# Fitting a minibinder to a YbaK-like domain

The surface considered here belongs to a bacterial YbaK/aminoacyl-tRNA synthetase-associated domain-containing protein. It spans strands bearing nonpolar side chains, along with loops and helices carrying several acidic ones. The binder is a helical miniprotein of 82 residues.

Target sequence: MRTFSEVKELLAELEIPYNIVEHPASHSTEESDNYIKDYEGCRSKTLILANKKSTQFYMIIMDDAKQVDMNRLGEIIGVKRLHFVSEERLEDMLGLNSGIVSLFGLVGKHYNNMHIYFDQQMLDDYQIQTFHPNDNTKTIFFAMDACFTILKSQGYEYQIIDL

Starting binder: SARAEIARLIDEVVEAGDDYSMATVDELLRVASENGVKYREVKAEIRERQKAAGKSPDLAQLFQDLREAQKALFEEQHRARQ

Backbone model:
């Protein structure tokens, strides 16, 4: 789920307040960040990782600007030999187009082997999340804790970790 | 200036210790938002001034109140756009 209309409809169904900022068409992350620089909100990134045998999956949601050490991440969540999931596999699992991963890919999906983690630092630094849909003239803003509401509505639990 | 007003409101929160008022917290976040000062900047400045003042208050409640106030401000701004 990545379109402006789909995300907006989900947020409305869950009664989650959201704001939309319309801006000139953005062709890069830097350009979109410049259009919204005066608004409060976190540009986050979502990593999908797997264990060596690709039998367990780990969704990590954190500040896009933060660097992560894969060995340290593995130590924190108790998993050795983490690796990124291929774009083809992500498309099959989450229905996501290549290059953009978000928790909205879990909407309407039921994966007992998907483990979800939020970085404590992101939750401390930001109370507003941003979402950049396929429409590059729009950015959607909603409260950070709405991420938890969305996950709970889909039957997922999550953990908070200190990366 | 807006920065001077934000600094004054932060000082008021810090000097009040556990006795800060929610009206001051709400005004601080509103003025910061209106002038492009980020929530994390406000939070960092509060932490820095508490440290510089030699205080070791339990910041957990203050930061919880800041989080709730920031969410409330966001929701108010949403209603104003309706």
């Amino acid at each position: 789920m990545r379109t402006f209309s789909e995300v907006k409809e989900l947020l409305a169904e869950l009664e989650i307040p959201y704001n939309i900022v319309e801006h000139p068409a953005s062709h890069s992350t830097e350009e979109s960040d410049n259009y919204i620089k005066d608004y409060e909100g976190c540009r986050s990134k979502t990593l999908i990782l797997a264990n060596k045998k690709s039998t367990q999956f780990y969704m990590i949601i954190m500040d896009d600007a933060k660097q992560v050490d894969m060995n340290r991440l593995g130590e924190i969540i108790g998993v050795k030999r983490l690796h990124f999931v291929s774009e083809e596999r992500l498309e099959d699992m989450l229905g996501l187009n290549s290059g953009i991963v978000s928790l909205f890919g879990l909407v309407g999906k039921h994966y007992n082997n998907m483990h979800i983690y939020f970085d404590q630092q992101m939750l401390d630094d930001y109370q507003i999340q941003t979402f950049h849909p396929n429409d590059n003239t729009k950015t959607i803003f909603f409260a950070m804790d709405a991420c938890f509401t969305i996950l709970k509505s889909q039957g997922y639990e999550y953990q908070i970790i200190d990366l | 200036s807006a920065r001077a007003e934000i600094a004054r409101l932060i000082d008021e929160v810090v000097e009040a210790g556990d006795d800060y008022s929610m009206a001051t917290v709400d005004e601080l976040l509103r003025v910061a938002s209106e002038n492009g000062v980020k929530y994390r900047e406000v939070k960092a400045e509060i932490r820095e001034r508490q440290k510089a003042a030699g205080k070791s208050p339990d910041l957990a409640q203050l930061f919880q109140d800041l989080r709730e106030a920031q969410k409330a401000l966001f929701e108010e701004q949403h209603r104003a756009r309706q």

Every structure and outcome below comes from prediction of the interface, not from measurement. Each design is compared with the reference, the best design so far, and mutations always belong to the binder. The first reference is the starting binder, which cannot be placed reliably on the target.

## Along the binder's fourth helix

What happens on mutating Phe74 to Tyr, adding a hydroxyl to a helix 4 ring with no established partners?

Result: The modelled interface deteriorates. The binder's placement remains uncertain, so contacts cannot explain why.

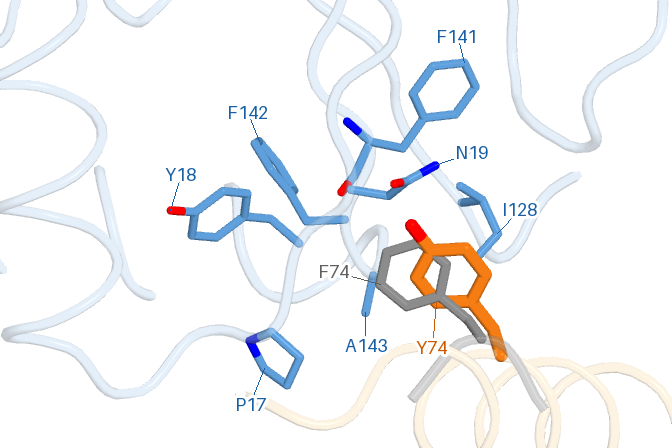
Phe74 to Tyr near target Ile128, Phe141 and Phe142, with the old side chain gray, the new one orange and target residues blue. In every panel, a dashed line is a polar contact in that particular model; only those that persist from model to model count as bonds in the text.

Lys71, on the same helix, also lacks defined contacts. How does Lys71 to Asn, a shorter and neutral residue, fare?

Result: Predicted affinity decreases, and there is still no dependable complex to interpret.

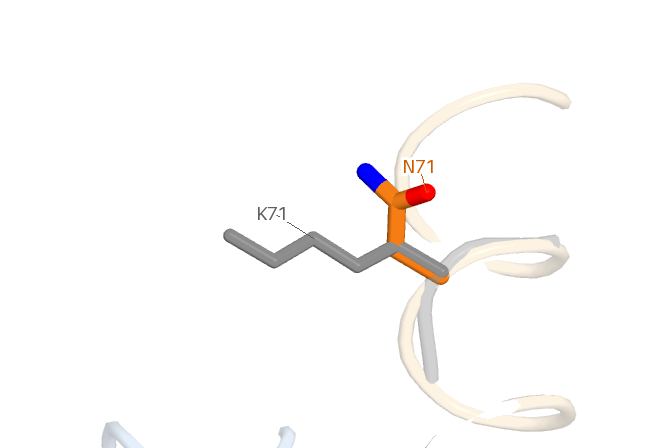
Lys71 to Asn, with the old binder laid onto the new pose and no target residue close enough to draw.

What if a positive charge replaces the unpartnered ring, through Phe74 to Arg?

Result: The mutation is computed to be unfavorable, and the binding mode stays unresolved.

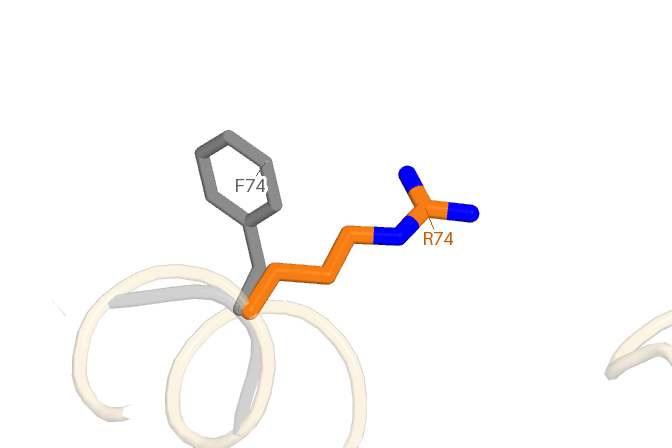
Phe74 to Arg, with the old binder superimposed on the new pose and no target residue within drawing range.

Gln77 in helix 4 has no known partner either. What follows from combining Phe74 to Gly with Gln77 to Ile?

Result: Computed binding goes down. With placement still uncertain, neither mutation can be singled out.

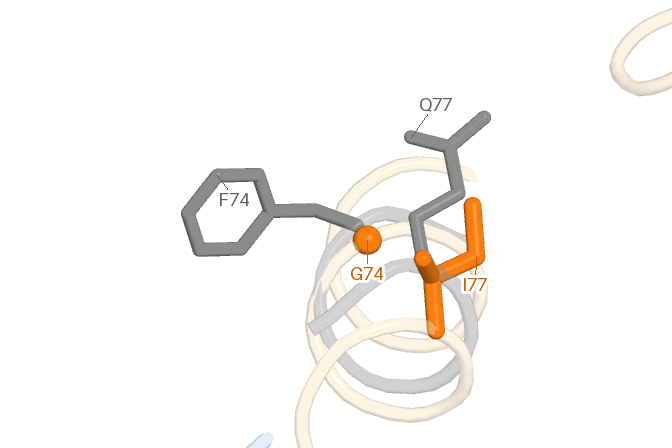
Phe74 to Gly and Gln77 to Ile, with the old binder overlaid on the new pose and no target residue nearby.

Farther along the helix, His78 likewise has no assignable contacts. What does His78 to Val do?

Result: A large predicted gain makes this the reference. The binder now adopts a credible position, with Val78 against target Pro17 and Tyr18. A compact nonpolar side chain probably suits those rings better than the more polar histidine.

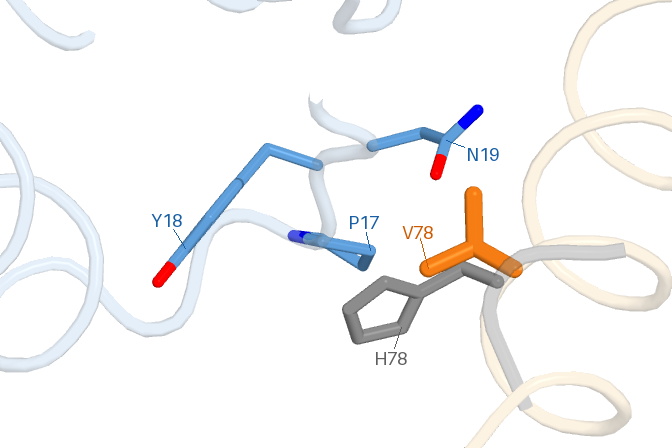
His78 to Val beside target Pro17, Tyr18 and Asn19.

Binder Lys71 now rests on target Ala143 and forms a salt bridge with target Asp145. What is the effect of Lys71 to Glu?

Result: Predicted affinity decreases sharply, and the defined placement disappears. The likely cause is that repulsion replaces attraction to the aspartate.

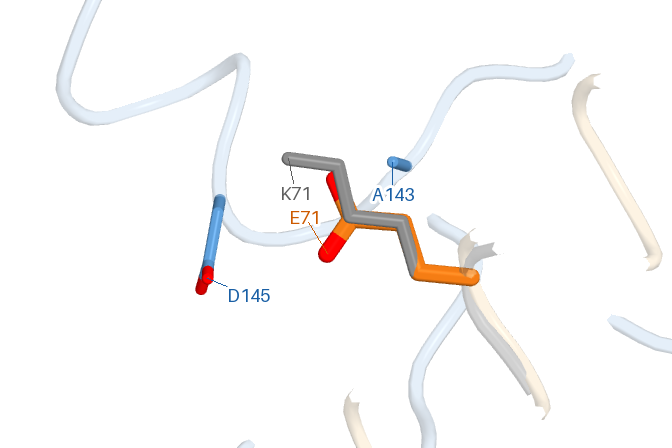
Lys71 to Glu beside target Ala143 and Asp145.

Its helix neighbor Gln70 lies against target Gln127. How does Gln70 to Asp compare?

Result: The modelled interface deteriorates badly, leaving no trustworthy arrangement. Aspartate may be too short for this contact, and its charge may be unwelcome on an acidic surface.

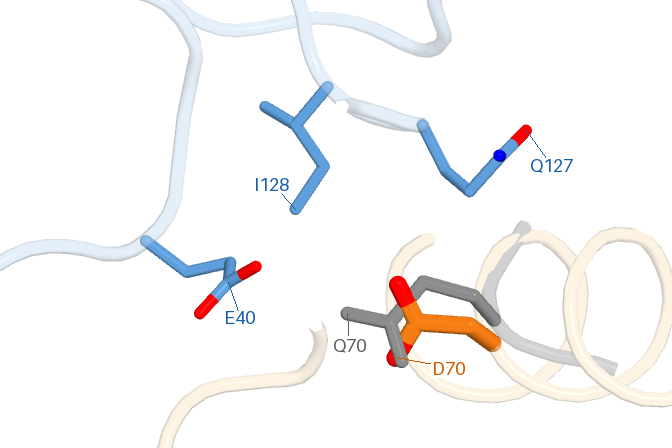
Gln70 to Asp with target Glu40, Gln127 and Ile128.

## The loop before helix 3 and the middle of helix 4

In a binder loop, Lys38 hydrogen-bonds to the backbone of target Lys37 and Tyr39 and touches target Glu40. In binder helix 3, Lys43 bonds to the backbone of target Asp124. What comes of Lys38 to Arg together with Lys43 to Ser?

Result: Computed binding goes up, and both mutations enter the reference. Arg38 retains the contacts with target Lys37 and Glu40, while Ser43 only grazes target Asp124. Hydrogen bonds are lost, so the contacts do not explain the gain, and neither mutation can take sole credit.

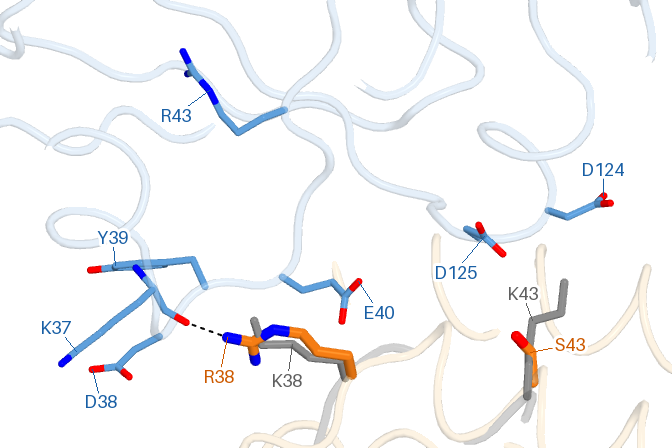
Lys38 to Arg and Lys43 to Ser with target Lys37, Tyr39, Glu40 and Asp124.

Binder Phe74 now nestles against target Ile128, Phe141 and Phe142. How does Phe74 to Tyr behave in this setting?

Result: It is computed to be strongly unfavorable, and the binder no longer settles reliably. Plausibly this nonpolar patch offers the hydroxyl neither room nor a partner.

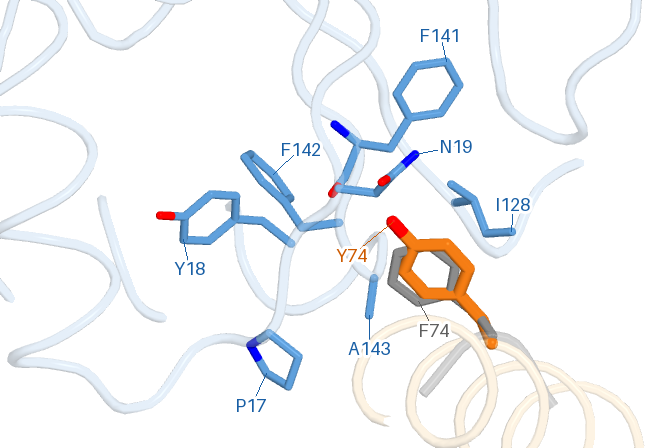
Phe74 to Tyr among target Ile128, Phe141, Phe142 and Ala143.

Arg67, in binder helix 4, leans on target Gln127. What does trimming it, Arg67 to Ala, bring?

Result: The modelled interface improves, and Ala67 is carried forward. It still touches the glutamine, suggesting that arginine's length and charge are unnecessary here. Alanine's preference for helices may also help.

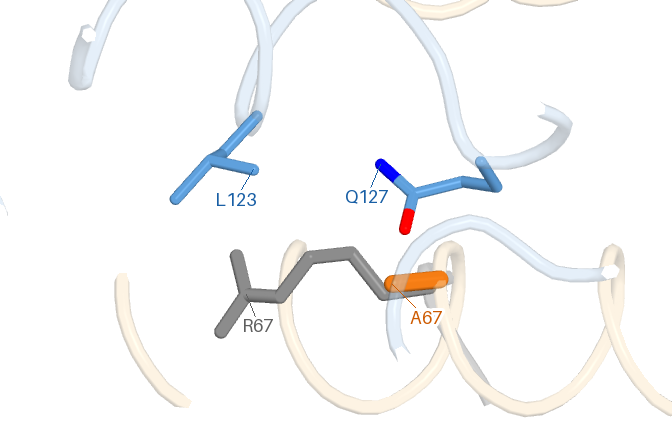
Arg67 to Ala near target Leu123 and Gln127.

Back in the loop, Arg38 bonds to the backbone of target Lys37 and lies along target Glu40. What about Arg38 to Asn?

Result: There is a large predicted loss. Asn38 lacks the backbone bond and just brushes the glutamate, probably because it is too short.

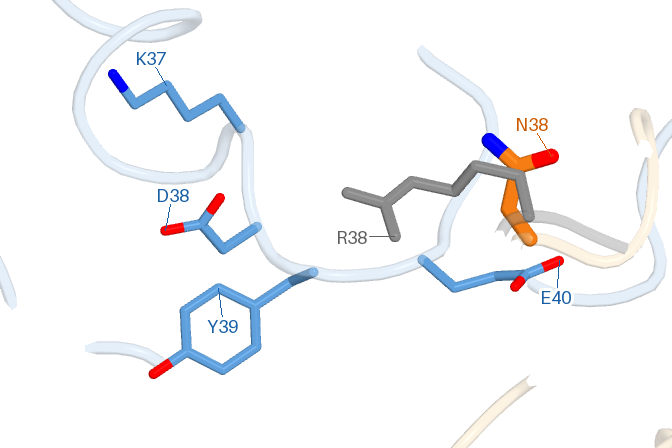
Arg38 to Asn beside target Lys37, Asp38, Tyr39 and Glu40.

Starting from those same arginine contacts, how does the nonpolar alternative, Arg38 to Val, perform?

Result: Computed binding goes down steeply. Val38 keeps contact with target Glu40 but loses the backbone bond, and binder Arg40 loses its salt bridge to target Asp63. Position 38 appears to need a long, positive hydrogen-bond donor.

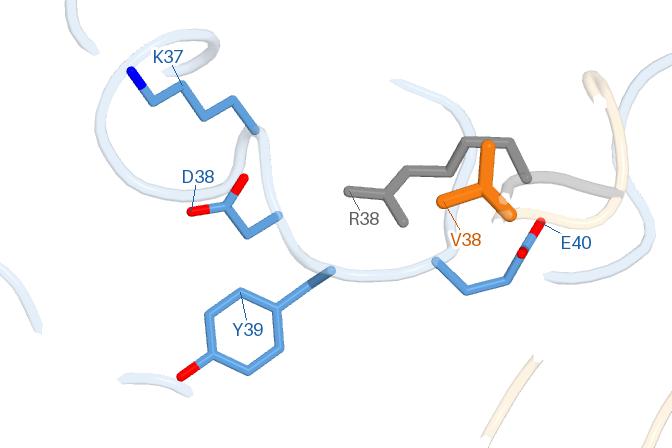
Arg38 to Val beside the target loop from Lys37 to Glu40.

## Helices 3 and 4 across the site

Glu75, in binder helix 4, touches target Pro17. What happens with the more hydrophobic Glu75 to Leu?

Result: Predicted affinity decreases greatly. The binder shifts, and Leu75 meets target Glu40 instead. Binder Arg40 parts from target Asp63 and Tyr126, and binder Lys71 loses its packing against target Asp145. Leucine may favor a placement that fits less well overall.

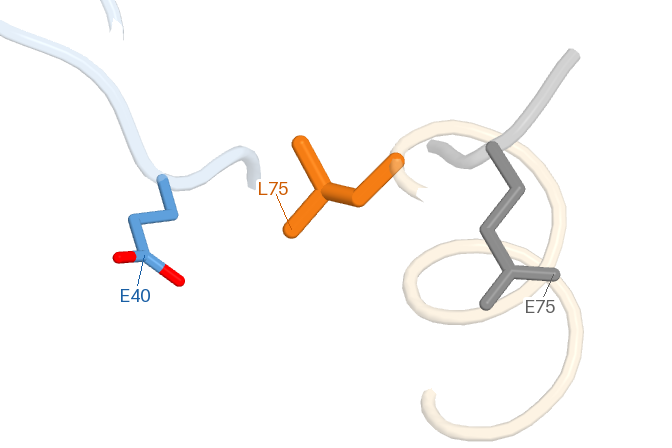
Glu75 to Leu near target Glu40, with the old binder laid onto the new pose.

From binder helix 3, Arg40 forms salt bridges with target Asp63 and Asp125 and a hydrogen bond with target Tyr126. Where does Arg40 to Val lead?

Result: The modelled interface deteriorates markedly. Val40 merely rests against target Asp125, so the loss probably reflects removal of the polar network as a whole.

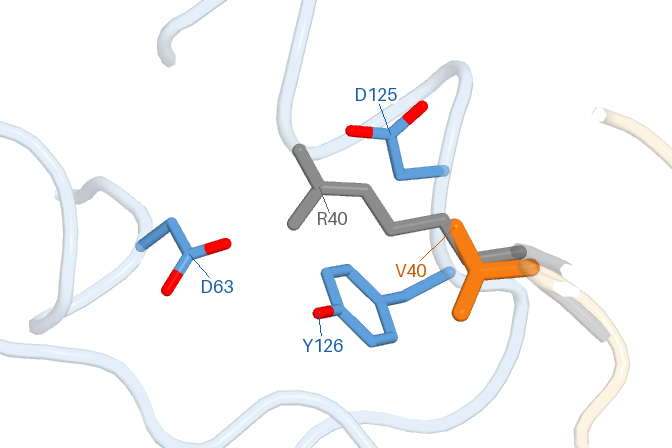
Arg40 to Val with target Asp63, Asp125 and Tyr126.

Binder Lys71 meets target Ala143 and Asp145, while binder Val78 touches target Tyr18. What if Lys71 to His accompanies Val78 to Tyr?

Result: The pair brings a heavy predicted loss and an uncertain placement. Mostly neutral histidine may give up the salt bridge, or tyrosine may crowd its neighbors, but the effects cannot be separated.

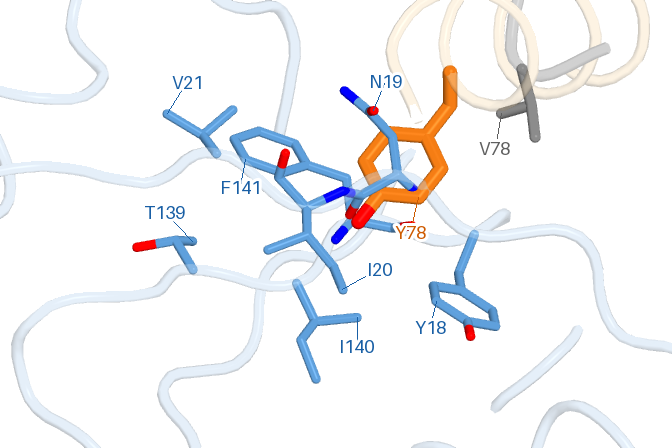
Val78 to Tyr near target Tyr18, Asn19 and Phe141, with the variant laid onto the earlier design's pose.

The binder's Tyr39, in helix 3, lies against target Asp125 and Gln127, and its backbone bonds to target Glu40. How does Tyr39 to Gln turn out?

Result: It is computed to be highly unfavorable. The backbone bond survives and binder Gln70 gains contact with target Glu40, but the ring's contacts vanish. Its broad surface is probably what matters.

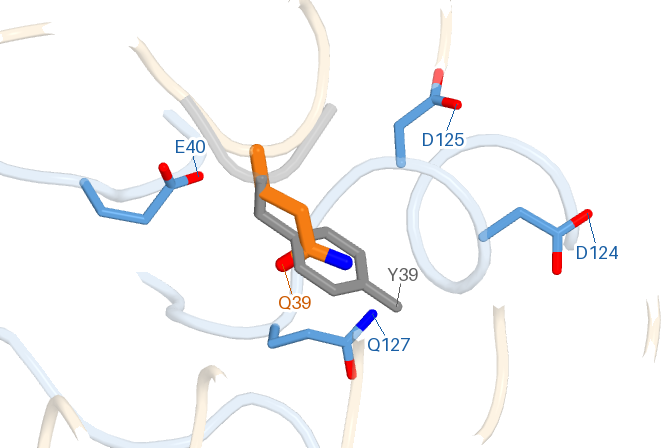
Tyr39 to Gln with target Glu40, Asp125 and Gln127.

What does Phe74 to Glu do where the ring meets target Ile128, Phe141 and Phe142?

Result: Computed binding goes far down, and no reliable complex remains. Burying a charge among nonpolar groups is likely costly, consistent with phenylalanine outperforming every replacement tried.

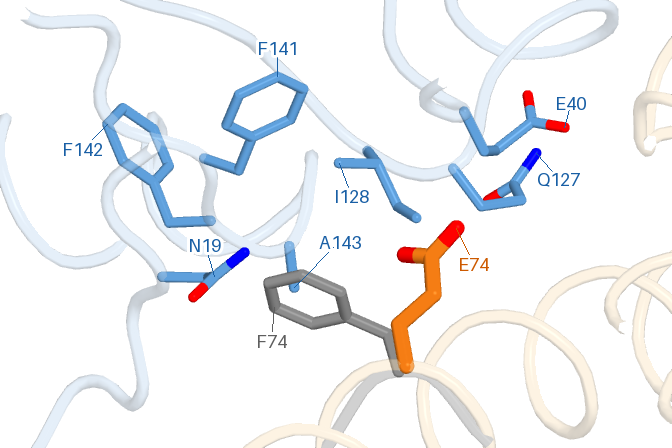
Phe74 to Glu near target Ile128, Phe141 and Phe142, with the variant overlaid on the earlier design's pose.

Binder Lys71 touches target Ala143 and pairs with target Asp145, while binder Arg81, near the end of helix 4, contacts target Asn19. What follows from Lys71 to Arg plus Arg81 to Glu?

Result: Predicted affinity is about unchanged, so the reference stays. Arg71 preserves the salt bridge and adds a hydrogen bond to target Gln127. Meanwhile, Glu81 scarcely reaches target Asn19, and binder Arg40 loses its bridge to target Asp63. These effects may offset one another.

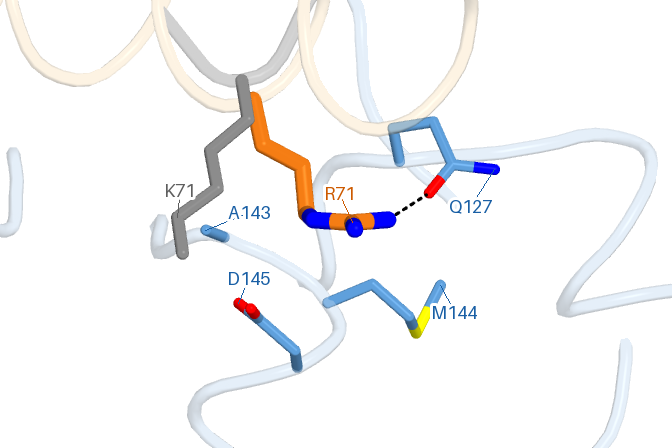
Lys71 to Arg with target Gln127, Ala143 and Asp145.

## The whole interface

The best design combines His78 to Val, Lys38 to Arg, Lys43 to Ser and Arg67 to Ala. Its interface is confidently modelled, with a large predicted gain over the start.

Final binder: SARAEIARLIDEVVEAGDDYSMATVDELLRVASENGVRYREVSAEIRERQKAAGKSPDLAQLFQDLAEAQKALFEEQVRARQ

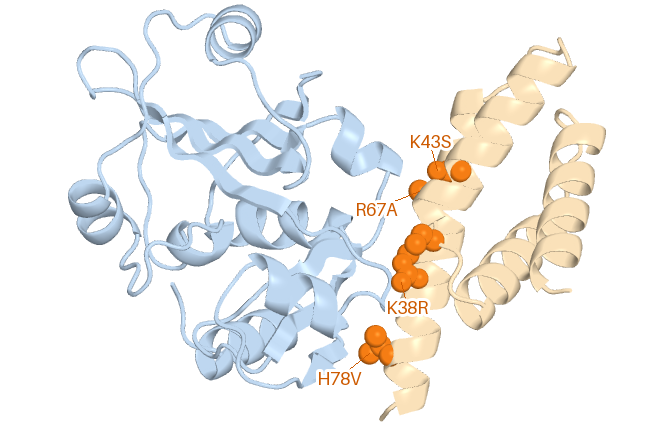
The final complex, with the target pale blue, the binder pale orange and side chains that differ from the start as orange spheres.

The predictions favor a closely fitted nonpolar face on helix 4, with Phe74 against target Ile128, Phe141 and Phe142, and compact Val78 against target Tyr18. They also favor long, positive side chains: Arg38 at the target's Lys37 backbone and Glu40, Arg40 at its Asp63, Asp125 and Tyr126, and lysine or possibly arginine at position 71 facing its Asp145. Around target Gln127, they prefer the binder's aromatic Tyr39, neutral Gln70 and small Ala67.

The changes they disfavor are acidic residues at binder positions 70, 71 and 74, even an added hydroxyl at 74, short side chains at 38 and 40, loss of the ring at 39, and leucine in place of Glu75.